Side-chain replacements in a nanobody against a SnoaL-like protein

The starting design is a nanobody (VHH) modelled against a bacterial SnoaL-like domain-containing protein. Its framework lies on a target helix, its CDR1 and CDR2 loops meet a target loop, and CDR3 reaches from the helix to nearby strands.

Target sequence: MTAPSKSPLQVVQAQLDAYNAKDIEALLLAYAPDAEQYTLHGALLARGQEQMRERFLVRFGEPDLHARLLNRTVMANVVVDYELITRNFPEGVGTVEMICVYEVAEERIRKASFAVGATRMNTRP

Starting nanobody: DVQLVESGGGLVQPGGSLRLSCAASGFTGNPYAMGWFRQAPGKEREFIGAIYWDSGRSFYAVSVKGRFTISRDNSKNTLYLQMNSLRPEDTAVYYCAAKEKYSEYIDERFDYWGQGTLVTVSS

This is the structural model for those sequences.
């Protein structure tokens, strides 16, 4: 049984949708079994499905978690997302900017690198 | 050396309550965050919830929200898990975990782990 081929853009979009749905199984399916997550400057954050699962499940505990996509650039197998992420910080609900660089191969994210930008505390509507 | 020691596990009937404690020692200062995980036989370890130590703000996995409460006593360096409305599916070994220092990238993996305490929910 053969599923339709997914472009790098479709793979990364599926990851974002699963993240916002807090759907851990769908999220991990967007990643290769041996995928790696890094800081922008190369420090390893997680390798493989077990470490990624732990990281995401902790994050999914945040009740206001949501990643809003502000801009996306696709260059061959590389997708770069600029996101504004609502988080439950120690000080309260706020947002943080992130740039996420995804390398896709074989219809799965093989590597992701993250740069963290400004954090701002929200005034709730 | 950092040590985390859980206590308070035991046998409890469905609908009952139980409070777990985790005594922490060996930190140079306060930890950044502490949390609870559990692992049922044959299952992957599951995140329950965490507390930011200094602010006292906590958050929880959906499966336990509204039933479980995390708190801490800074003077005793002790983390607590209050479990109410217990169900047979809450049966597991419960682990205390700690993250000692903040990272800008907020590494959600915890650095230190306790040995676990068994909670059995059964008639």
């Amino acid at each position: 049984m053969t599923a339709p081929s997914k472009s790098p853009l479709q793979v990364v979009q599926a990851q974002l949708d699963a993240y916002n749905a807090k759907d851990i199984e769908a999220l991990l399916l967007a990643y290769a079994p041996d995928a790696e997550q890094y800081t922008l400057h190369g420090a390893l954050l997680a390798r493989g499905q077990e470490q990624m699962r732990e990281r995401f499940l902790v994050r999914f505990g945040e009740p206001d978690l949501h990643a809003r996509l502000l801009n996306r650039t696709v260059m061959a197998n590389v997708v770069v997302d600029y996101e504004l992420i609502t988080r439950n910080f120690p000080e309260g609900v706020g947002t943080v900017e992130m740039i996420c660089v995804y390398e896709v191969a074989e219809e799965r994210i093989r590597k992701a690198s993250f740069a963290v930008g400004a954090t701002r505390m929200n005034t709730r509507p | 050396d950092v040590q985390l020691v859980e206590s308070g596990g035991g046998l409890v009937q469905p609908g009952g309550s139980l409070r777990l404690s985790c005594a922490a020692s060996g930190f140079t200062g306060n930890p950044y965050a502490m949390g609870w995980f559990r692992q049922a036989p044959g299952k992957e370890r599951e995140f329950i919830g965490a507390i930011y130590w200094d602010s006292g703000r906590s958050f929880y996995a959906v499966s336990v929200k509204g039933r479980f409460t995390i708190s801490r006593d800074n003077s005793k360096n002790t983390l607590y898990l209050q479990m109410n409305s217990l169900r047979p599916e809450d049966t597991a070994v419960y682990y205390c975990a700690a993250k000692e220092k903040y990272s800008e990238y907020i590494d959600e993996r915890f650095d230190y782990w306790g040995q676990g305490t068994l909670v059995t929910v059964s008639s």

Numbering is sequential along each chain and follows no antibody scheme. Nanobody Phe37, Phe47, Phe59 and Phe110 gather around target Val58, while nanobody Tyr32, Tyr52, Ser55 and Arg57 surround target Pro90. Salt bridges join nanobody Arg45 to target Glu54, and nanobody Glu108 to target Arg59.

All structures and outcomes here are computed, and none has been confirmed by experiment. Each mutant is made from the running best and compared with it, and only a superior mutant passes on its replacements.

1. I106P and E108K alter CDR3, where Ile106 grazes target Arg55 and Arg59, and Glu108 pairs with that same Arg59. The mutant is predicted to weaken binding greatly, and it has no reliable pose. Lysine probably meets repulsion from the arginines, and proline may distort the loop.

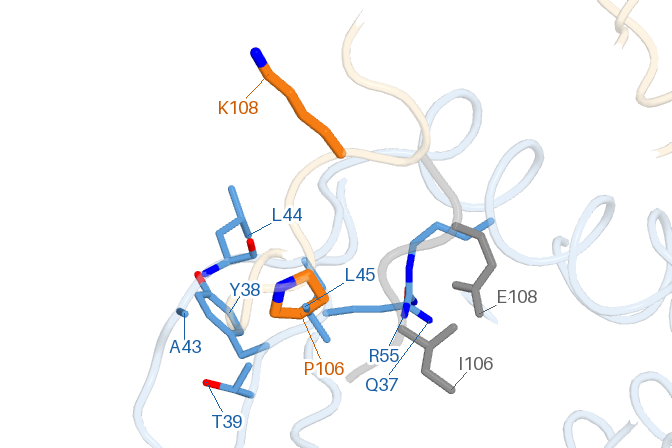
E108K and I106P near target Leu45 and Arg55, with old side chains in gray, new ones in orange and target residues in blue. Each close-up shows one of several predicted models, with close polar atoms joined by dashes; the discussion ignores those that don't recur across predictions.

2. E108K alone reverses the charge of a side chain that lies against target Arg55 and Val58 and bridges to target Arg59. It is predicted to impair binding, and the placement is again uncertain. This basic patch appears to favor an acidic partner, and the larger loss in mutant 1 suggests that proline adds a cost there.

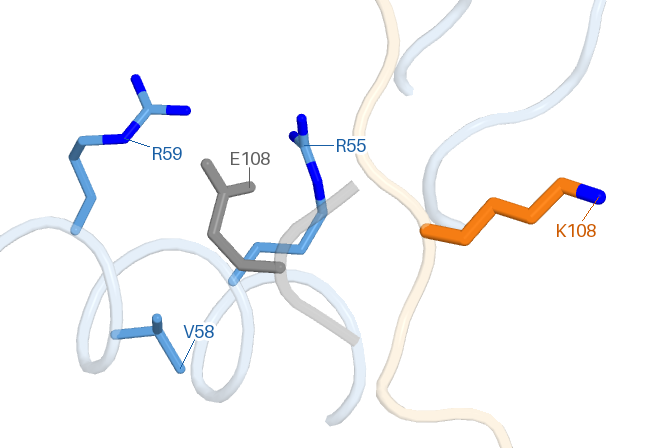
E108K beside target Arg55, Val58 and Arg59.

3. E104Y and R109E change CDR3 residues on different surfaces. Glu104 touches target Val116, while Arg109 hydrogen-bonds to the backbone of target Leu45 and rests on target Gln51 and Arg55. The pair is expected to hurt badly. With no dependable pose, added bulk and reversed charge cannot be told apart as causes.

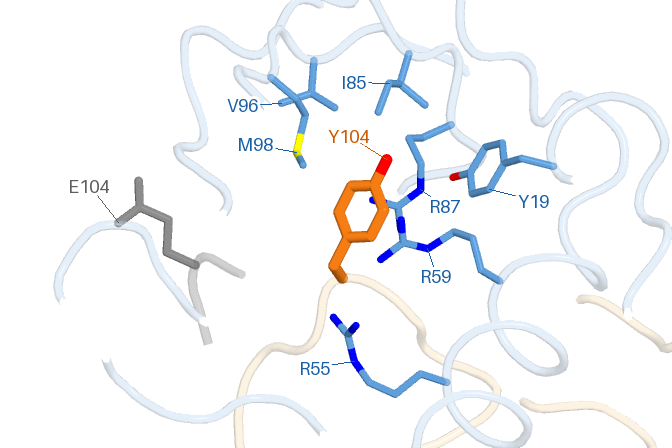
E104Y with target Arg55, Arg59, Arg87 and Met98.

4. Y52T shortens a CDR2 residue that hydrogen-bonds to the backbone of target Asn88 and covers target Phe89 and Pro90. F110Y adds a hydroxyl to a CDR3 ring on target Val58. Together they are predicted to destabilize the complex severely, leaving its arrangement unresolved. Threonine may fall short of the loop, or the hydroxyl may suit its nonpolar surroundings poorly.

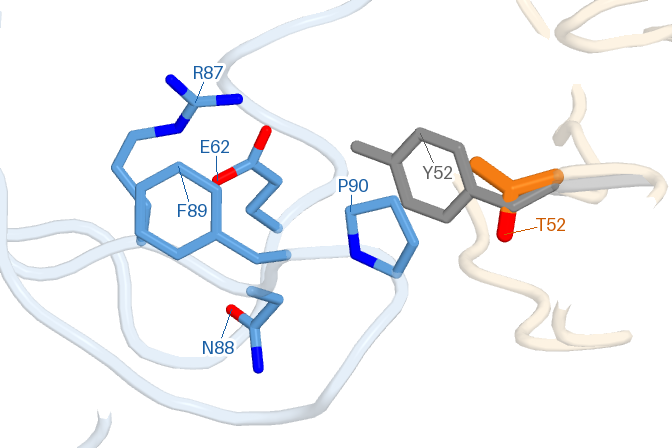
Y52T near target Asn88, Phe89 and Pro90.

5. S55Y in CDR2 and R109H in CDR3 replace residues that hydrogen-bond to the target backbone, at Pro90 and Leu45 respectively. The mutant is far inferior by the score and yields no trustworthy pose. Tyrosine might crowd the target loop, although histidine could also be responsible.

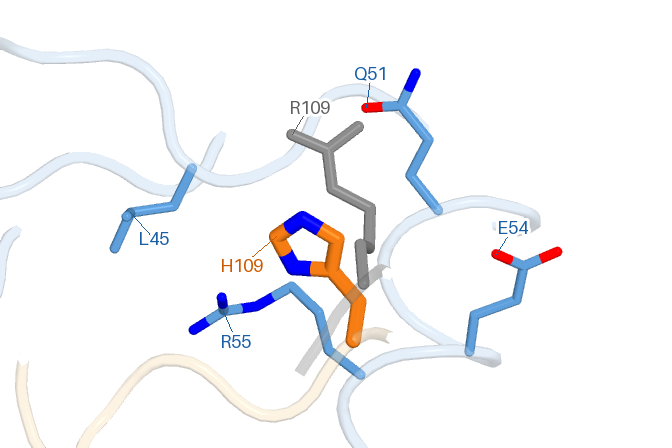
R109H with target Leu45, Gln51, Glu54 and Arg55.

6. N30S changes a CDR1 residue with no consistent target contact, and I106F enlarges one that only brushes target Arg55 and Arg59. This mutant is predicted to improve binding and becomes the running best. Phe106 lies against target Arg59 and forms a backbone hydrogen bond to target Arg55, although nanobody Arg109 stops packing against target Gln51. Since Ser30 makes no steady contact either, fuller packing by the ring is the likelier cause, but neither replacement is tested alone.

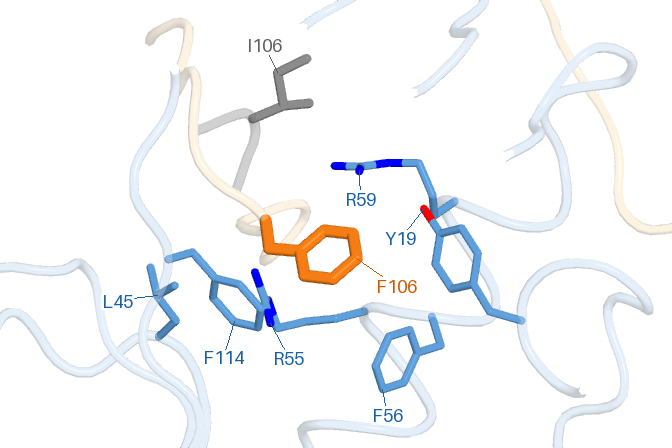
I106F among target Leu45, Arg55, Phe56 and Arg59.

7. R57G and F59P both fall in CDR2. Arg57 hydrogen-bonds to the backbone of target Pro90, and Phe59 covers target Val58, Gly61 and Glu62. The replacements are predicted to impair binding sharply, and no clear docking emerges. They probably sacrifice contact surface and may also disturb the nanobody backbone.

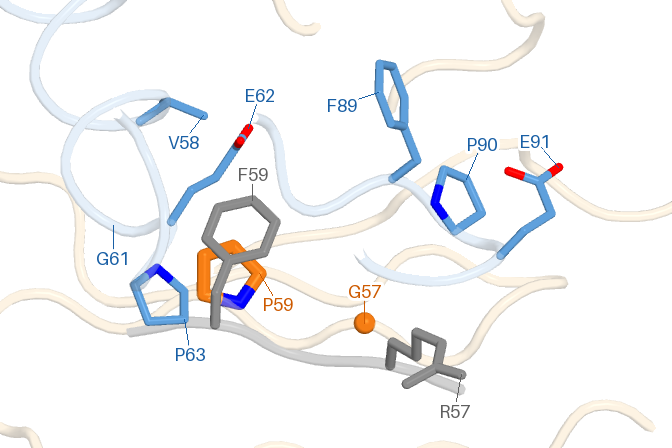
F59P and R57G near target Val58, Glu62 and Pro90.

8. Y52I and F110Y alter the rings that meet the target at Asn88 to Pro90 and at Val58. The result is far inferior by the score, with no settled pose. Isoleucine cannot supply tyrosine's side-chain hydrogen bond, but F110Y, shared with mutant 4, could equally explain the loss.

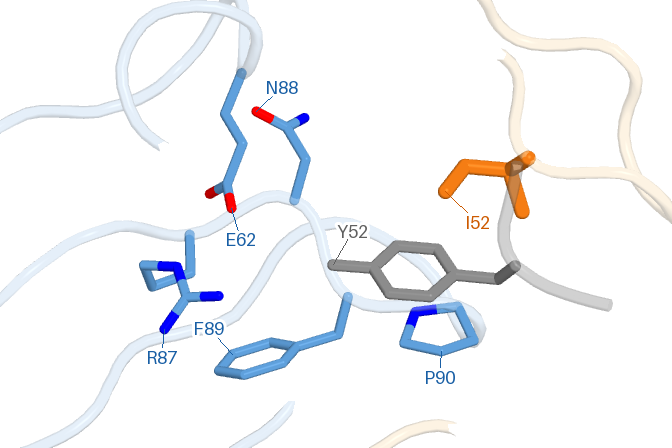
Y52I beside target Asn88, Phe89 and Pro90.

9. Y32W enlarges a CDR1 ring on target Pro90, and R57H shortens a side chain bonded to that proline's backbone. The combination is expected to hurt greatly, and its contacts cannot be assigned. Tryptophan may be too bulky, or histidine too short.

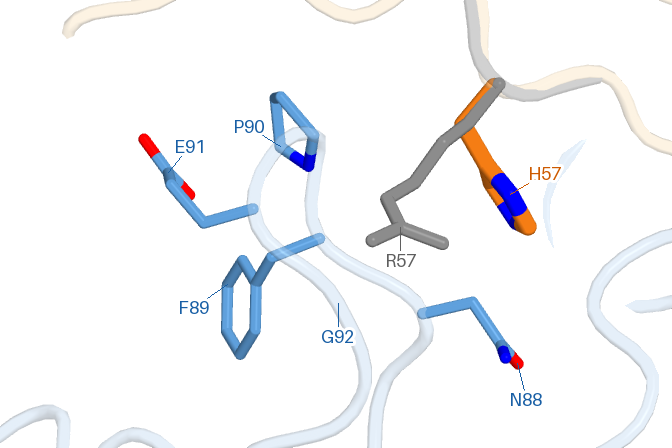
R57H near target Pro90, Glu91 and Gly92.

10. S55T and S58T each add a methyl group in CDR2. Ser55 touches target Pro90 and hydrogen-bonds to its backbone, whereas Ser58 has no lasting target contact. The pair is predicted to stabilize the complex and is carried forward. Thr55 keeps serine's contacts, Thr58 stays off the interface, and nanobody Arg57 regains a backbone hydrogen bond at target Glu91 that the starting design had. The branched side chains may steady CDR2.

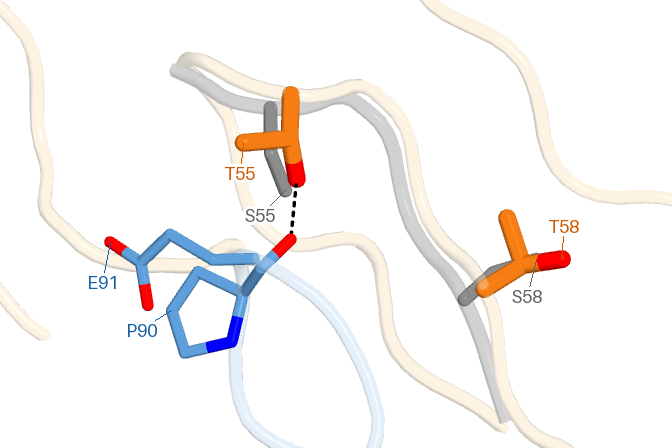
S55T and S58T with target Pro90 and Glu91.

11. Y52K replaces the ring bonded to target Asn88, and Y105I replaces a CDR3 ring resting on target Thr39, Leu45 and Val116. The mutant is predicted to weaken binding greatly and lacks a credible pose. Losing aromatic surface at both sites is a plausible reason.

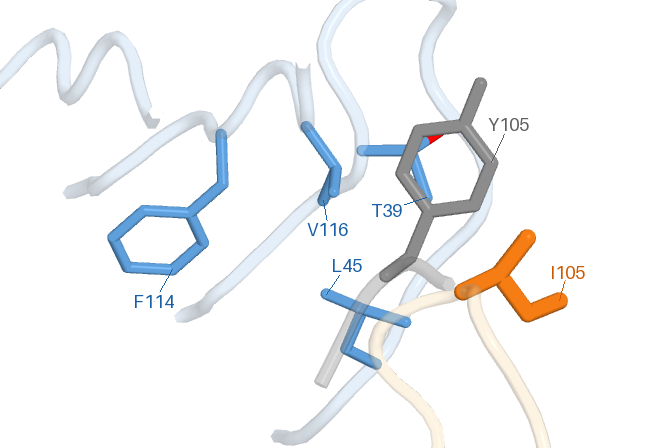
Y105I among target Thr39, Leu45, Phe114 and Val116.

12. Y52F and Y105W keep both positions aromatic, removing the hydroxyl bonded to target Asn88 and enlarging the ring on target Thr39, Leu45 and Val116. This mutant is inferior by the score. Phe52 still lies on the target loop but loses the hydrogen bond, and Trp105 retains only target Thr39. Other contacts shift, and nanobody Glu44 loses a salt bridge to target Arg53. Aromatic character alone seems insufficient at one or both positions.

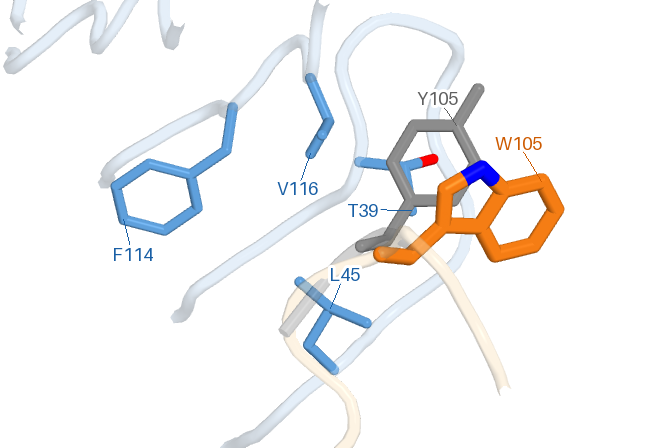
Y105W with target Thr39, Leu45, Phe114 and Val116.

13. R109T removes a long cationic side chain that hydrogen-bonds to target Gln51 and the backbone of target Leu45, and leans on target Arg55. It is predicted to strengthen binding and joins the running best. Thr109 keeps only the Arg55 contact, but its neighbors adjust. Nanobody Tyr105 gains a hydrogen bond to the backbone of target Val116, and nanobody Asp107 bridges to target Arg59. Nanobody Phe106 trades target Arg55 and Met98 for target Leu45. A small neutral residue may let CDR3 settle better against this basic surface.

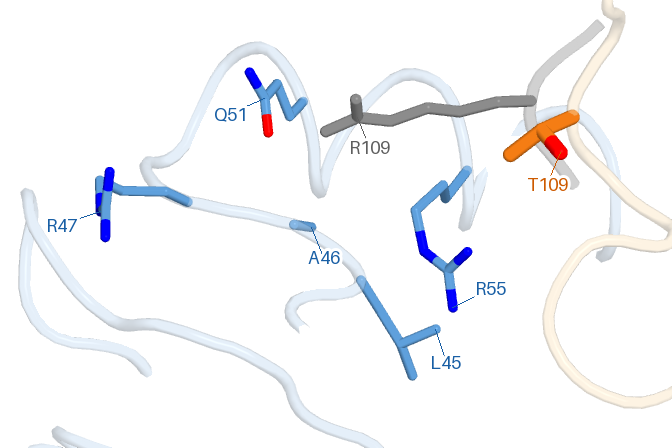
R109T near target Leu45, Gln51 and Arg55.

14. F106P removes the ring on target Leu45, and E108K replaces the acid now paired with target Arg55 and Arg59. They are predicted to destabilize the complex greatly. Pro106 meets target Met98, Lys108 moves to target Leu45, and nanobody Asp107 loses its salt bridges to target Arg59 and Arg87. Charge reversal probably disrupts the ionic network, in keeping with mutant 2, and proline may contribute.

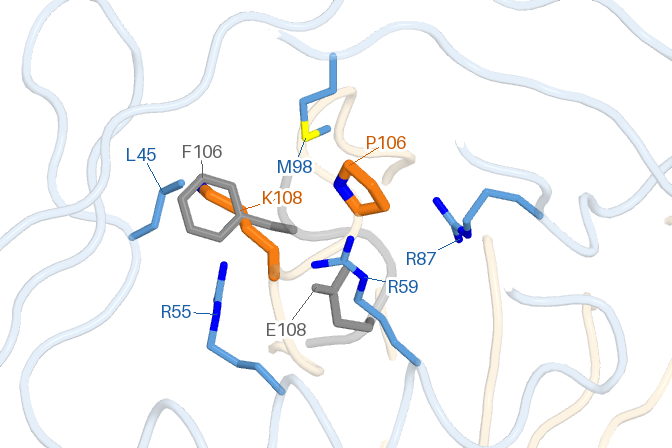
F106P and E108K with target Leu45, Arg55, Arg59, Arg87 and Met98.

15. Y52I and Y105F replace tyrosines that hydrogen-bond to the target backbone at Asn88 and Val116, respectively. The mutant is predicted to impair binding severely and cannot be placed reliably. Neither new side chain can form such a bond, which may account for the loss.

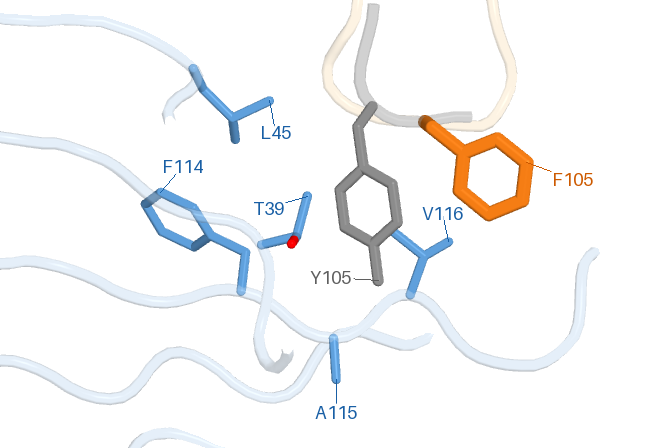
Y105F beside target Phe114, Ala115 and Val116.

16. Y52I and F59Q remove the CDR2 rings that cover target Phe89 and Pro90, and target Val58, Gly61 and Glu62. The pair is far inferior by the score, with an undetermined pose. Reduced packing on the loop, the helix or both is a likely cause.

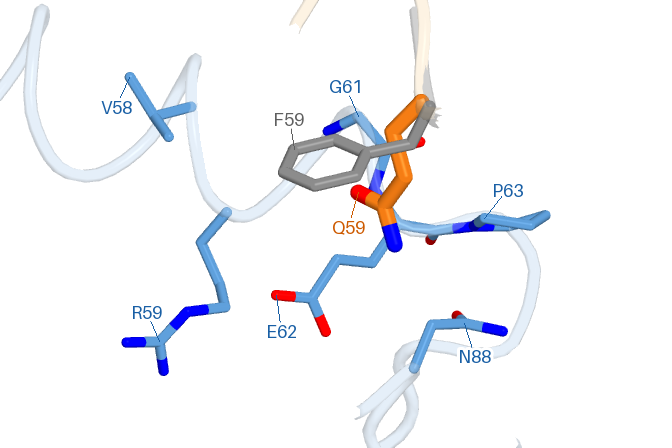
F59Q near target Val58, Gly61 and Glu62.

17. F59V and F106V shrink the side chains resting on target Val58 and Leu45, respectively. The change is expected to hurt greatly, and no convincing pose results. Valine is nonpolar but may lack the reach needed at one or both sites.

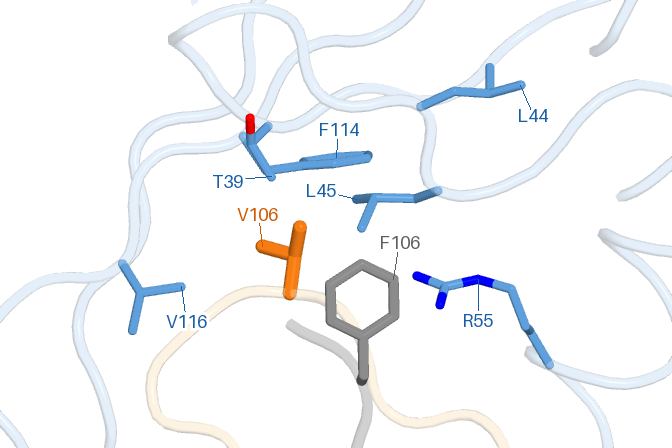
F106V with target Leu45, Arg55 and Phe114.

The overall best is mutant 13, which carries N30S, S55T, S58T, I106F and R109T. It is far superior to the starting design by the score, and its interface is predicted with confidence.

Final nanobody: DVQLVESGGGLVQPGGSLRLSCAASGFTGSPYAMGWFRQAPGKEREFIGAIYWDTGRTFYAVSVKGRFTISRDNSKNTLYLQMNSLRPEDTAVYYCAAKEKYSEYFDETFDYWGQGTLVTVSS

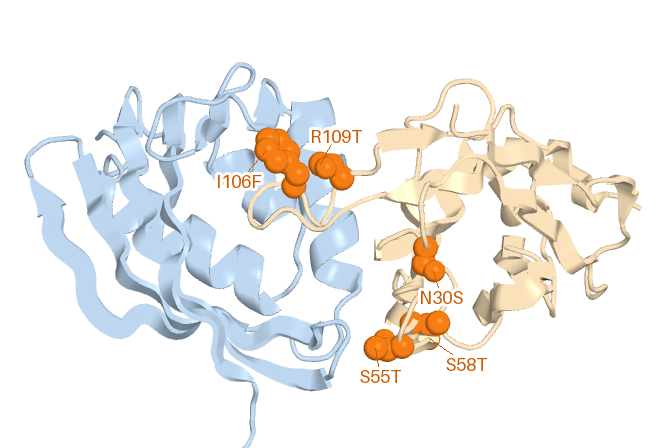
The final complex, with the target in pale blue, the nanobody in pale orange and side chains that differ from the start as orange spheres.

Against this target, the predictions favor aromatic packing beside complementary charges. Nanobody phenylalanines at 37, 47, 59 and 110 enclose target Val58, while acids at 107 and 108 engage target Arg55, Arg59 and Arg87. Nanobody Tyr52, Thr55 and Arg57 hydrogen-bond to the target backbone around Pro90. In CDR3, the favored pattern is tyrosine at 105 on the target strands, phenylalanine at 106 and a small neutral threonine at 109.

The firmest lessons come from single replacements: avoid lysine at 108, and prefer threonine to arginine at 109. Paired replacements argue, less directly, against proline at 59 or 106, shrinking the interface rings, shortening Arg57 and removing the hydroxyls at 52 and 105.